# Fitting a nanobody to a ferritin/DPS domain protein

How does a binder grip a surface where charged and oily side chains lie side by side? Covering hydrophobic groups is generally favorable, but covering a charge strips away water that polar partners must replace. The target, a ferritin/DPS domain-containing protein from Bacteroidota, poses this problem across its helices and an adjoining loop.

Target sequence: MKNVKSNEAVADLNAKEREIEQLQVLLANYQLYYQNLRNFHWNVGGSNFFQLHDKFEELYNDASDKVDEIAERILTLDGHPLGNFSDYVAISSIQEANSNCSGTEMVNQVIQSHNILIEKVKEVIVEANENGDEGTLDILPAYVSYFEKLNWMFKAYLR

Starting nanobody: QVQLVESGGGMVQPGGSLRLSCAASGFMFALYDMSWVRRAPGKGPEWVSTINHNGSSTSYADSVKGRFTISRDNAKNTLYLQMNSLKPEDTALYYCARLGLFRTIRGLTHWGQGTQVTVSS

Structure prediction before any mutation:
């Protein structure tokens, strides 16, 4: 039981570790999202090919930039970003996509992925607030508004 | 909340074997390097072994090399220590411990309650 007081001092370090843990989860989900968009970009067909082909590329370029931003934020906070595909697959809530489907189904999967990413971004924001991490709070809220706007646009597309 | 629960200890004769388990919960086990640490009667803690988050890298104290094997099963959130060729000097309370995620500040962040290993005739 003497370690309980040691655990309380460690609890402040654990709060900062929870933020890094959630950033790793966000990173893993972003990596799966990135690769799924490339898969859809390569494999989409049908009457809306040109629109979707171009839009999926636009999105995966943005995702590539944000993967780097998240990884470098982990480094800035003295974490070690996970770098193995196997770690990303094991951790991510977003699953590898099946691209043997219509462009409409691809869009539905992208909307679902955006909802997952919004959830994971908000989980990081909770931990960043608890730690007074203004730097992370300066970056991540914009991800939420970006995905919310994209989902409105994709839902308009599906009408 | 982080929980580490060790099991598998007991009494064994010299030359015997035991397998310790550590059930982990309350954190994403697959992100964390894990260690076994032991405390012999009247002595301070002694590091035994460490395994990295995905199991690809292991290290051991000289006193146990060749006799002990650390492993993990991330699907079951469980850490293991296989102890062979046990000696009386291995008698100790064995703790499962979790390392932190910081690169520049490395240390154990959580410990279990320990499981007693006693090696005697």
């Amino acid at each position: 039981m003497k370690n309980v007081k040691s655990n309380e001092a460690v609890a402040d370090l654990n709060a900062k570790e929870r933020e890094i843990e959630q950033l790793q989860v966000l990173l893993a989900n972003y990596q799966l999202y990135y690769q799924n968009l490339r898969n859809f970009h390569w494999n989409v067909g049908g009457s809306n090919f040109f629109q979707l082909h171009d839009k999926f590329e636009e999105l995966y370029n943005d995702a590539s930039d944000k993967v780097d931003e998240i990884a470098e934020r982990i480094l800035t906070l003295d974490g070690h970003p996970l770098g193995n595909f196997s770690d990303y697959v094991a951790i991510s809530s977003i699953q590898e996509a099946n691209s043997n489907c219509s462009g409409t189904e691809m869009v539905n999967q992208v909307i679902q992925s955006h909802n997952i990413l919004i959830e994971k971004v908000k989980e990081v924001i909770v931990e960043a607030n608890e730690n007074g991490d203004e730097g992370t709070l300066d970056i991540l809220p914009a991800y939420v508004s970006y995905f919310e706007k994209l989902n409105w646009m994709f839902k308009a597309y599906l009408r | 909340q982080v929980q580490l629960v060790e099991s598998g200890g007991g009494m064994v004769q010299p030359g015997g074997s035991l397998r310790l388990s550590c059930a982990a919960s309350g954190f994403m086990f697959a992100l964390y390097d894990m260690s076994w640490v032991r405390r012999a009667p009247g002595k301070g803690p002694e590091w035994v072994s460490t395994i990295n988050h995905n199991g690809s890298s292991t290290s051991y104290a000289d006193s146990v090399k060749g006799r002990f094997t650390i492993s993990r099963d991330n699907a079951k959130n469980t850490l293991y220590l296989q102890m062979n060729s046990l000696k009386p000097e291995d008698t100790a309370l064995y703790y499962c411990a979790r390392l932190g995620l910081f690169r520049t500040i490395r240390g154990l962040t959580h410990w279990g309650q320990g499981t007693q290993v006693t090696v005697s005739s």

Every structure and outcome here is a computer prediction, with nothing measured in a laboratory. Numbering is sequential along each chain rather than by an antibody scheme. Each round mutates the parent sequence, the best design so far, and is compared with it.

## CDR3 and the target's loop

Round 1. Binder Phe102 rests against target Lys16, Glu17, Ile20 and Asp78. After Phe102 to Gly, does the binder attach better than before?

Result: No, it is predicted to attach less well, and the parent sequence stays. No reliable pose emerges. Glycine probably leaves a hydrophobic space empty and loosens the loop.

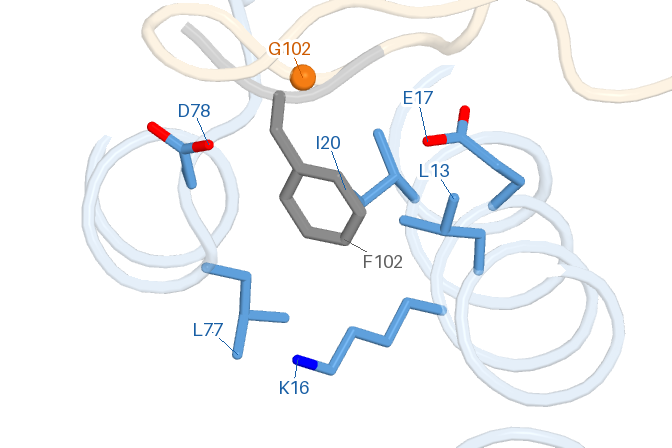
Phe102 to Gly near target Lys16, Glu17, Ile20 and Asp78, with the old side chain gray, the new one orange and target residues blue. Each close-up shows one of several predicted models, with close polar atoms joined by dashes; the text follows the consensus of the predictions, so the two can differ.

Round 2. Binder Thr104 sits against target Asp78, hydrogen bonding to it through both backbone and side chain. Does Thr104 to Lys help or hurt?

Result: It hurts predicted binding and is set aside. Lysine keeps the backbone bond and the packing but loses the side-chain bond, and no salt bridge replaces it. A short, well-placed hydroxyl seems to suit this carboxylate better than a long, flexible cation.

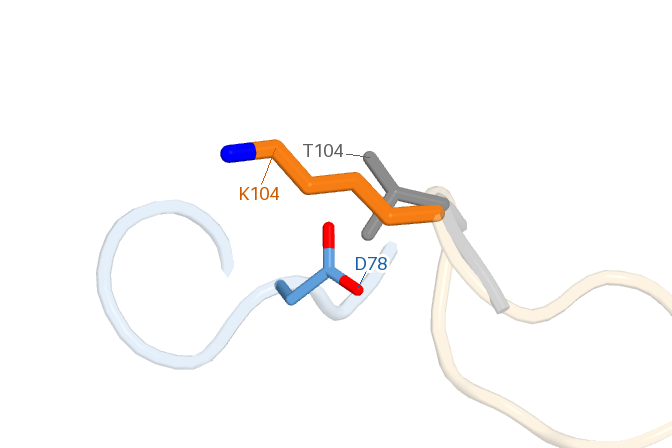
Thr104 to Lys beside target Asp78.

Round 3. Binder Arg103 lies along target Asp78, Gly79 and His80, its backbone hydrogen bonded to that of Asp78. Would dropping Arg103 to Pro from the panel mean missing a better binder?

Result: No, drop it; predicted binding declines. Proline only grazes Asp78, and binder Thr104 loses its hydrogen bonds too. With no amide hydrogen and a constrained backbone, proline probably disrupts the pairing of the loops.

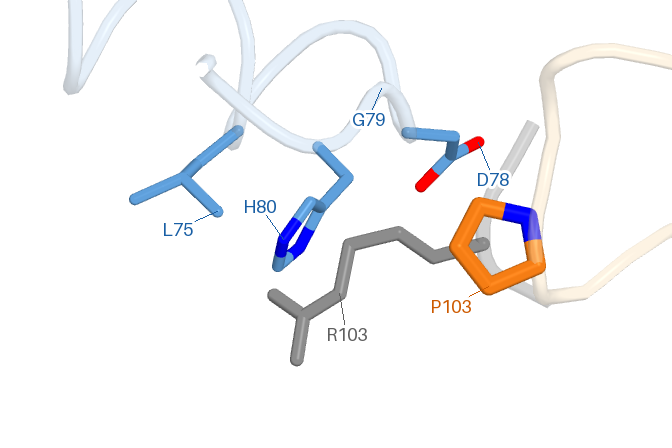
Arg103 to Pro beside target Asp78, Gly79 and His80.

## CDR1 and CDR2 against the helices

Round 4. Binder Leu31, in CDR1, nestles among target Glu21, Leu82 and Ile91. Consider Leu31 to Gln: does it raise, lower or preserve binding?

Result: It lowers predicted binding sharply, so leucine stays. The variant cannot be placed with confidence. A polar amide is likely a poor partner for the target's leucine and isoleucine.

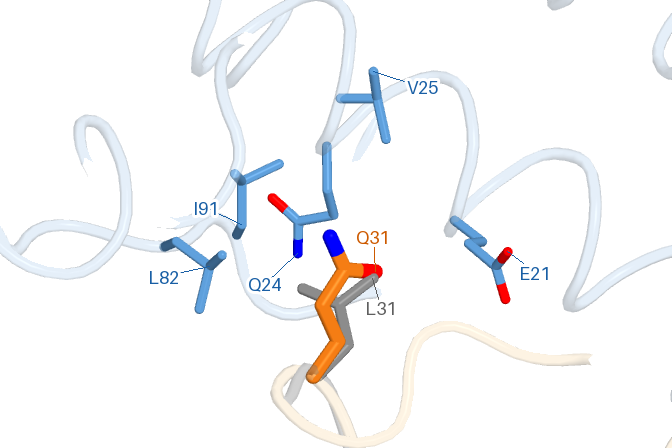
Leu31 to Gln, laid onto the parent's pose, near target Glu21, Leu82 and Ile91.

Round 5. Binder Met28, in CDR1, touches target Glu21 and Val25, while His53, in CDR2, leans on target Leu82 and hydrogen bonds to Asp87. Met28 to Ser with His53 to Glu: gain, loss or wash?

Result: A large predicted loss, with no dependable pose, and neither mutation is kept. Serine may give up hydrophobic contact and glutamate may repel Asp87, but their effects cannot be separated.

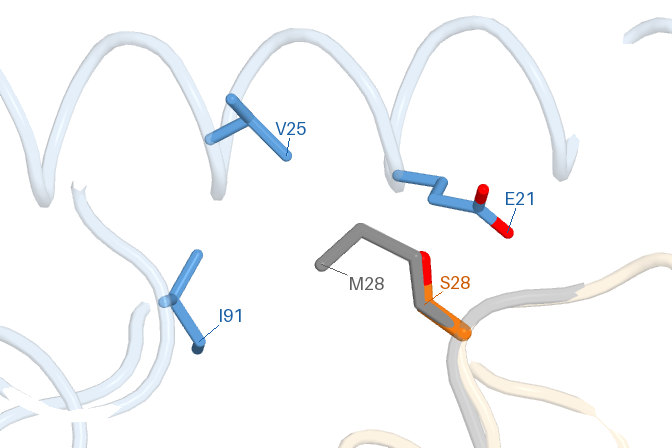
Met28 to Ser, laid onto the parent's pose, near target Glu21, Val25 and Ile91.

## Along the helix from target Leu13 to Glu21

Round 6. The ring of binder Phe102 still meets target Lys16, Glu17, Ile20 and Asp78. Is there any binding benefit from Phe102 to Leu?

Result: Yes, a predicted benefit, and Leu102 enters the parent sequence. It contacts target Leu13, Lys16 and Asp78, while binder Tyr32 replaces Leu101 in packing against target Glu21. Taken with the glycine result, this suggests that the site needs hydrophobic bulk but fits a branched chain better than a flat ring.

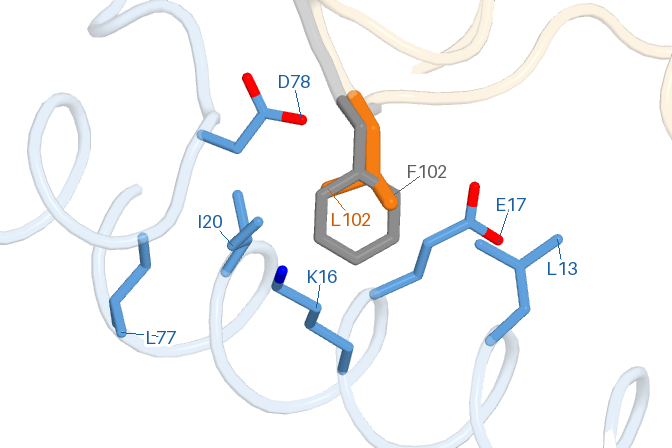
Phe102 to Leu among target Leu13, Lys16, Ile20 and Asp78.

Round 7. Binder Tyr32, in CDR1, presses against target Glu21 and hydrogen bonds to it. After Tyr32 to Glu, does the binder attach better?

Result: No, it is predicted to attach far less well, and tyrosine stays. No convincing pose is found, plausibly because a hydrogen bond donor has become a negative charge facing another.

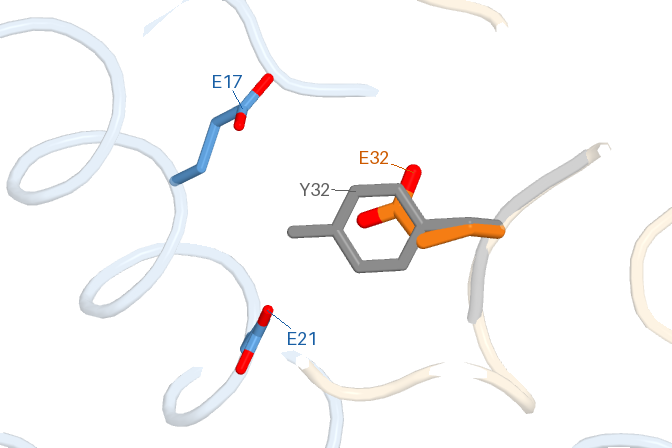
Tyr32 to Glu, laid onto the parent's pose, near target Glu17 and Glu21.

## Around target Ile91, Asp87 and Val25

Round 8. Neither binder Ala30, in CDR1, nor Leu99, in CDR3, touches the target consistently. Does Ala30 to Ile with Leu99 to Gly help or hurt?

Result: The pair helps predicted binding, and both are carried forward. Ile30 reaches target Ile91, while Gly99 makes no lasting contact. Added hydrophobic packing is a plausible cause, but glycine could also let CDR3 settle differently, so neither can take the credit alone.

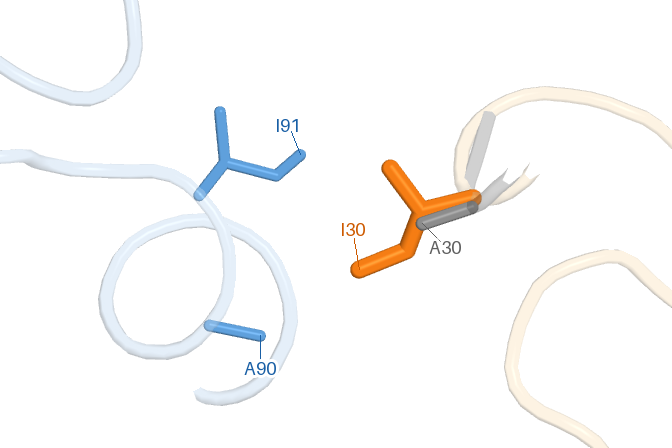
Ala30 to Ile beside target Ala90 and Ile91.

Round 9. Binder His53 now rests on target Asp87 and hydrogen bonds to it. Would leaving out His53 to Tyr mean missing a better binder?

Result: No, it is predicted to bind about the same, so histidine stays. Tyrosine keeps the Asp87 interactions and, along with binder Leu31, picks up target Leu82. However, binder Asn54 loses its hydrogen bond to Asp87, and the changes may cancel.

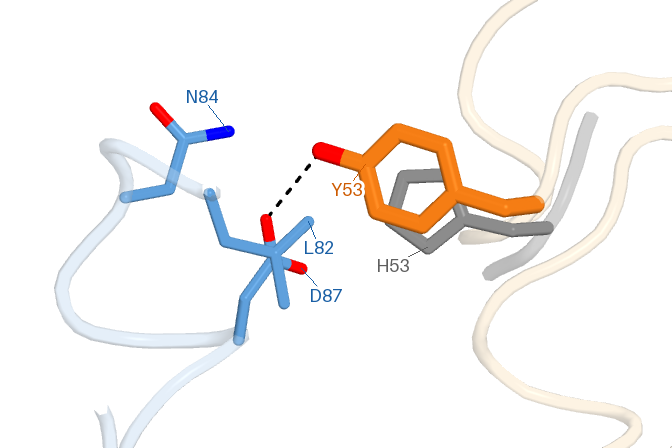
His53 to Tyr near target Leu82, Asn84 and Asp87.

Round 10. Binder Met28 lies against target Glu21 and Val25, with a backbone hydrogen bond to Glu21, while Leu108, in CDR3, has no regular target partner. Consider Met28 to Asn with Leu108 to Glu: is binding raised, lowered or preserved?

Result: Lowered, in the prediction, and both are discarded. Asn28 holds Glu21 but loses Val25, Glu108 merely brushes target Lys2, and binder Leu102 and Thr109 come away from target Leu13. Lost hydrophobic contact may be responsible, through either mutation or both.

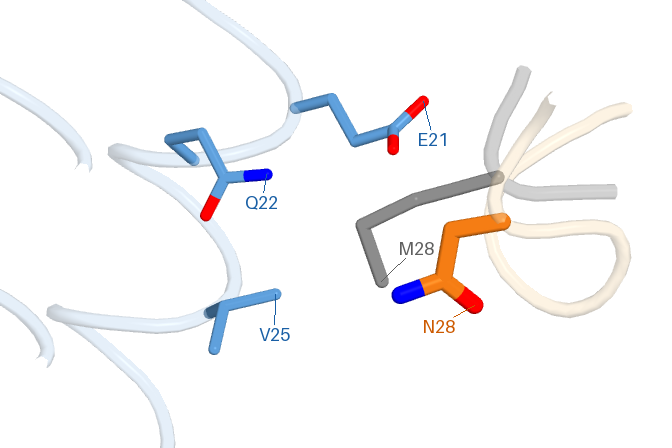
Met28 to Asn near target Glu21, Gln22 and Val25.

## CDR3 around target Glu17 and Leu13

Round 11. Binder Gly100 makes only glancing contact with target Glu17. Gly100 to Ser: gain, loss or wash?

Result: A predicted gain, and Ser100 joins the parent sequence. It hydrogen bonds to Glu17, apparently giving the carboxylate another partner while being small enough to leave neighboring contacts undisturbed.

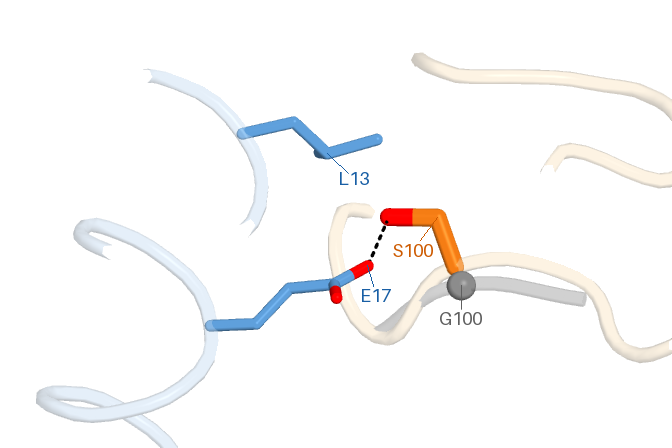
Gly100 to Ser beside target Leu13 and Glu17.

Round 12. Binder Leu102 now sits among target Leu13, Lys16, Ile20 and Asp78. Does Leu102 to Arg bring any binding benefit?

Result: None. It is a severe predicted liability, and leucine stays. Arginine finds no stable contact, the pose shifts, and binder Ser100 and Leu101 lose their hydrogen bonds to target Glu17. A long cation probably fits poorly between hydrophobic residues and a lysine, even with an aspartate nearby.

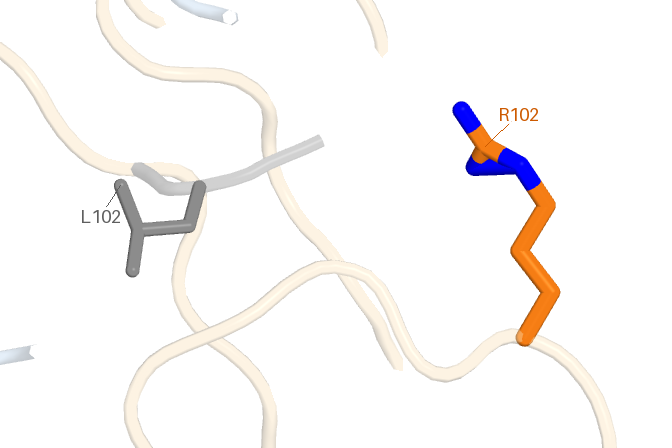
Leu102 to Arg, with the old binder laid onto the new pose and no target residue close enough to draw.

Round 13. Binder Ile105 lightly brushes target Lys5 and Leu13. After Ile105 to Glu, does the binder attach better than before?

Result: No, predicted binding is about as before, and isoleucine stays. Glutamate forms a salt bridge with Lys5 and lies against Leu13. These added contacts do not explain the unchanged outcome, though salt bridges often barely repay the cost of shedding water.

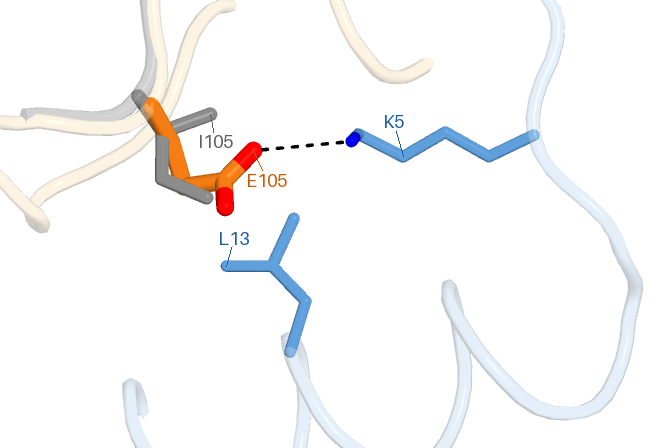
Ile105 to Glu near target Lys5 and Leu13.

Round 14. Binder Arg98 forms a salt bridge with target Glu17, which binder Gly99 just grazes. Does Arg98 to Leu with Gly99 to Pro help or hurt?

Result: The pair hurts predicted binding and is not kept. Neither new residue engages the target, and the pose shifts. Binder Val2 and Phe27 reach target Leu13, but hydrogen bonds from binder Leu101 to target Glu17 and from binder His110 to target Asn14 disappear. The missing salt bridge, a stiffer backbone or both could be responsible.

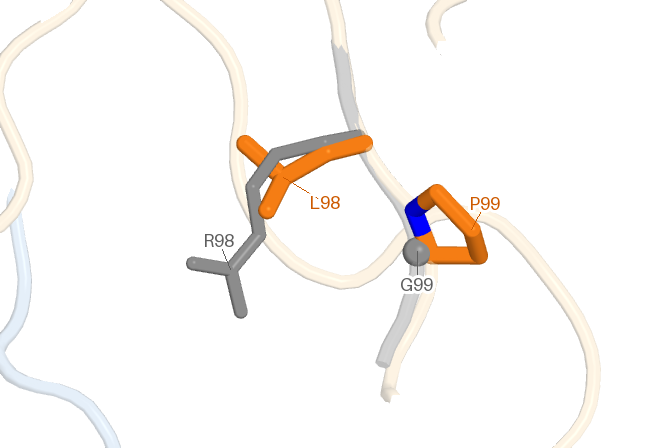
Arg98 to Leu and Gly99 to Pro, with the old binder laid onto the new pose and no target residue close enough to draw.

## The edge of CDR1

Round 15. Binder Phe27 scarcely reaches target Glu21. Would dropping Phe27 to Lys mean missing a better binder?

Result: No, drop it; computed binding declines. Lysine finds no lasting partner, and although binder Ile30 gains contact with target Ala90, binder Met28 loses its backbone hydrogen bond to Glu21. The ring may support the shape of CDR1 from within.

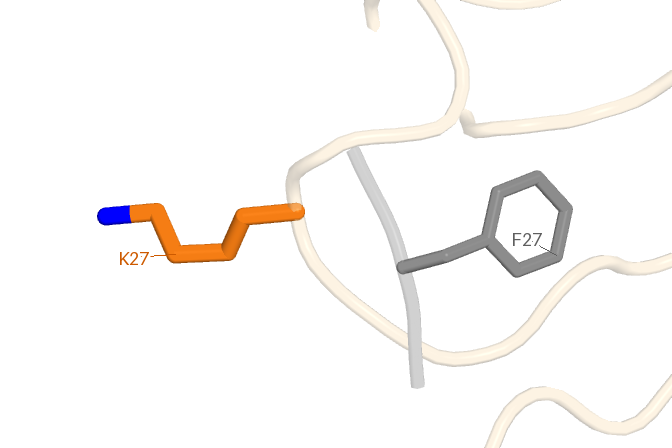
Phe27 to Lys, with the old binder laid onto the new pose and no target residue close enough to draw.

## The whole interface

The best design carries Ala30 to Ile, Leu99 to Gly, Gly100 to Ser and Phe102 to Leu. It is predicted to bind far better than the start, with a confidently modelled interface.

Final nanobody: QVQLVESGGGMVQPGGSLRLSCAASGFMFILYDMSWVRRAPGKGPEWVSTINHNGSSTSYADSVKGRFTISRDNAKNTLYLQMNSLKPEDTALYYCARGSLLRTIRGLTHWGQGTQVTVSS

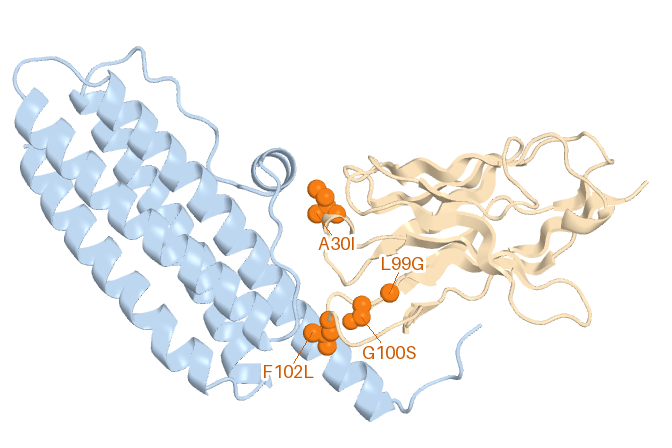
The final complex, with the target pale blue, the binder pale orange and side chains that differ from the start as orange spheres.

In CDR3, the predictions favor a medium-sized hydrophobic side chain at position 102, flanked by polar partners for the target's acids. Binder Arg98, Ser100 and the Leu101 backbone engage target Glu17, while the binder's Arg103 backbone and Thr104 hydroxyl hold target Asp78.

In CDR1, they favor hydrophobic Leu31, aromatic Phe27 and a Tyr32 that hydrogen bonds to target Glu21. Nonpolar residues at binder positions 28 and 30 also look useful, though that evidence comes only from paired mutations. In CDR2, either histidine or tyrosine at position 53 can partner target Asp87.

The predictions disfavor glycine or arginine at binder position 102, proline at 103, glutamine at 31 and glutamate at 32. Simply adding positive charge near this target's acids, at position 27, 102 or 104, lowers predicted binding, so shape and hydrogen bond placement appear to matter more than opposite charge alone.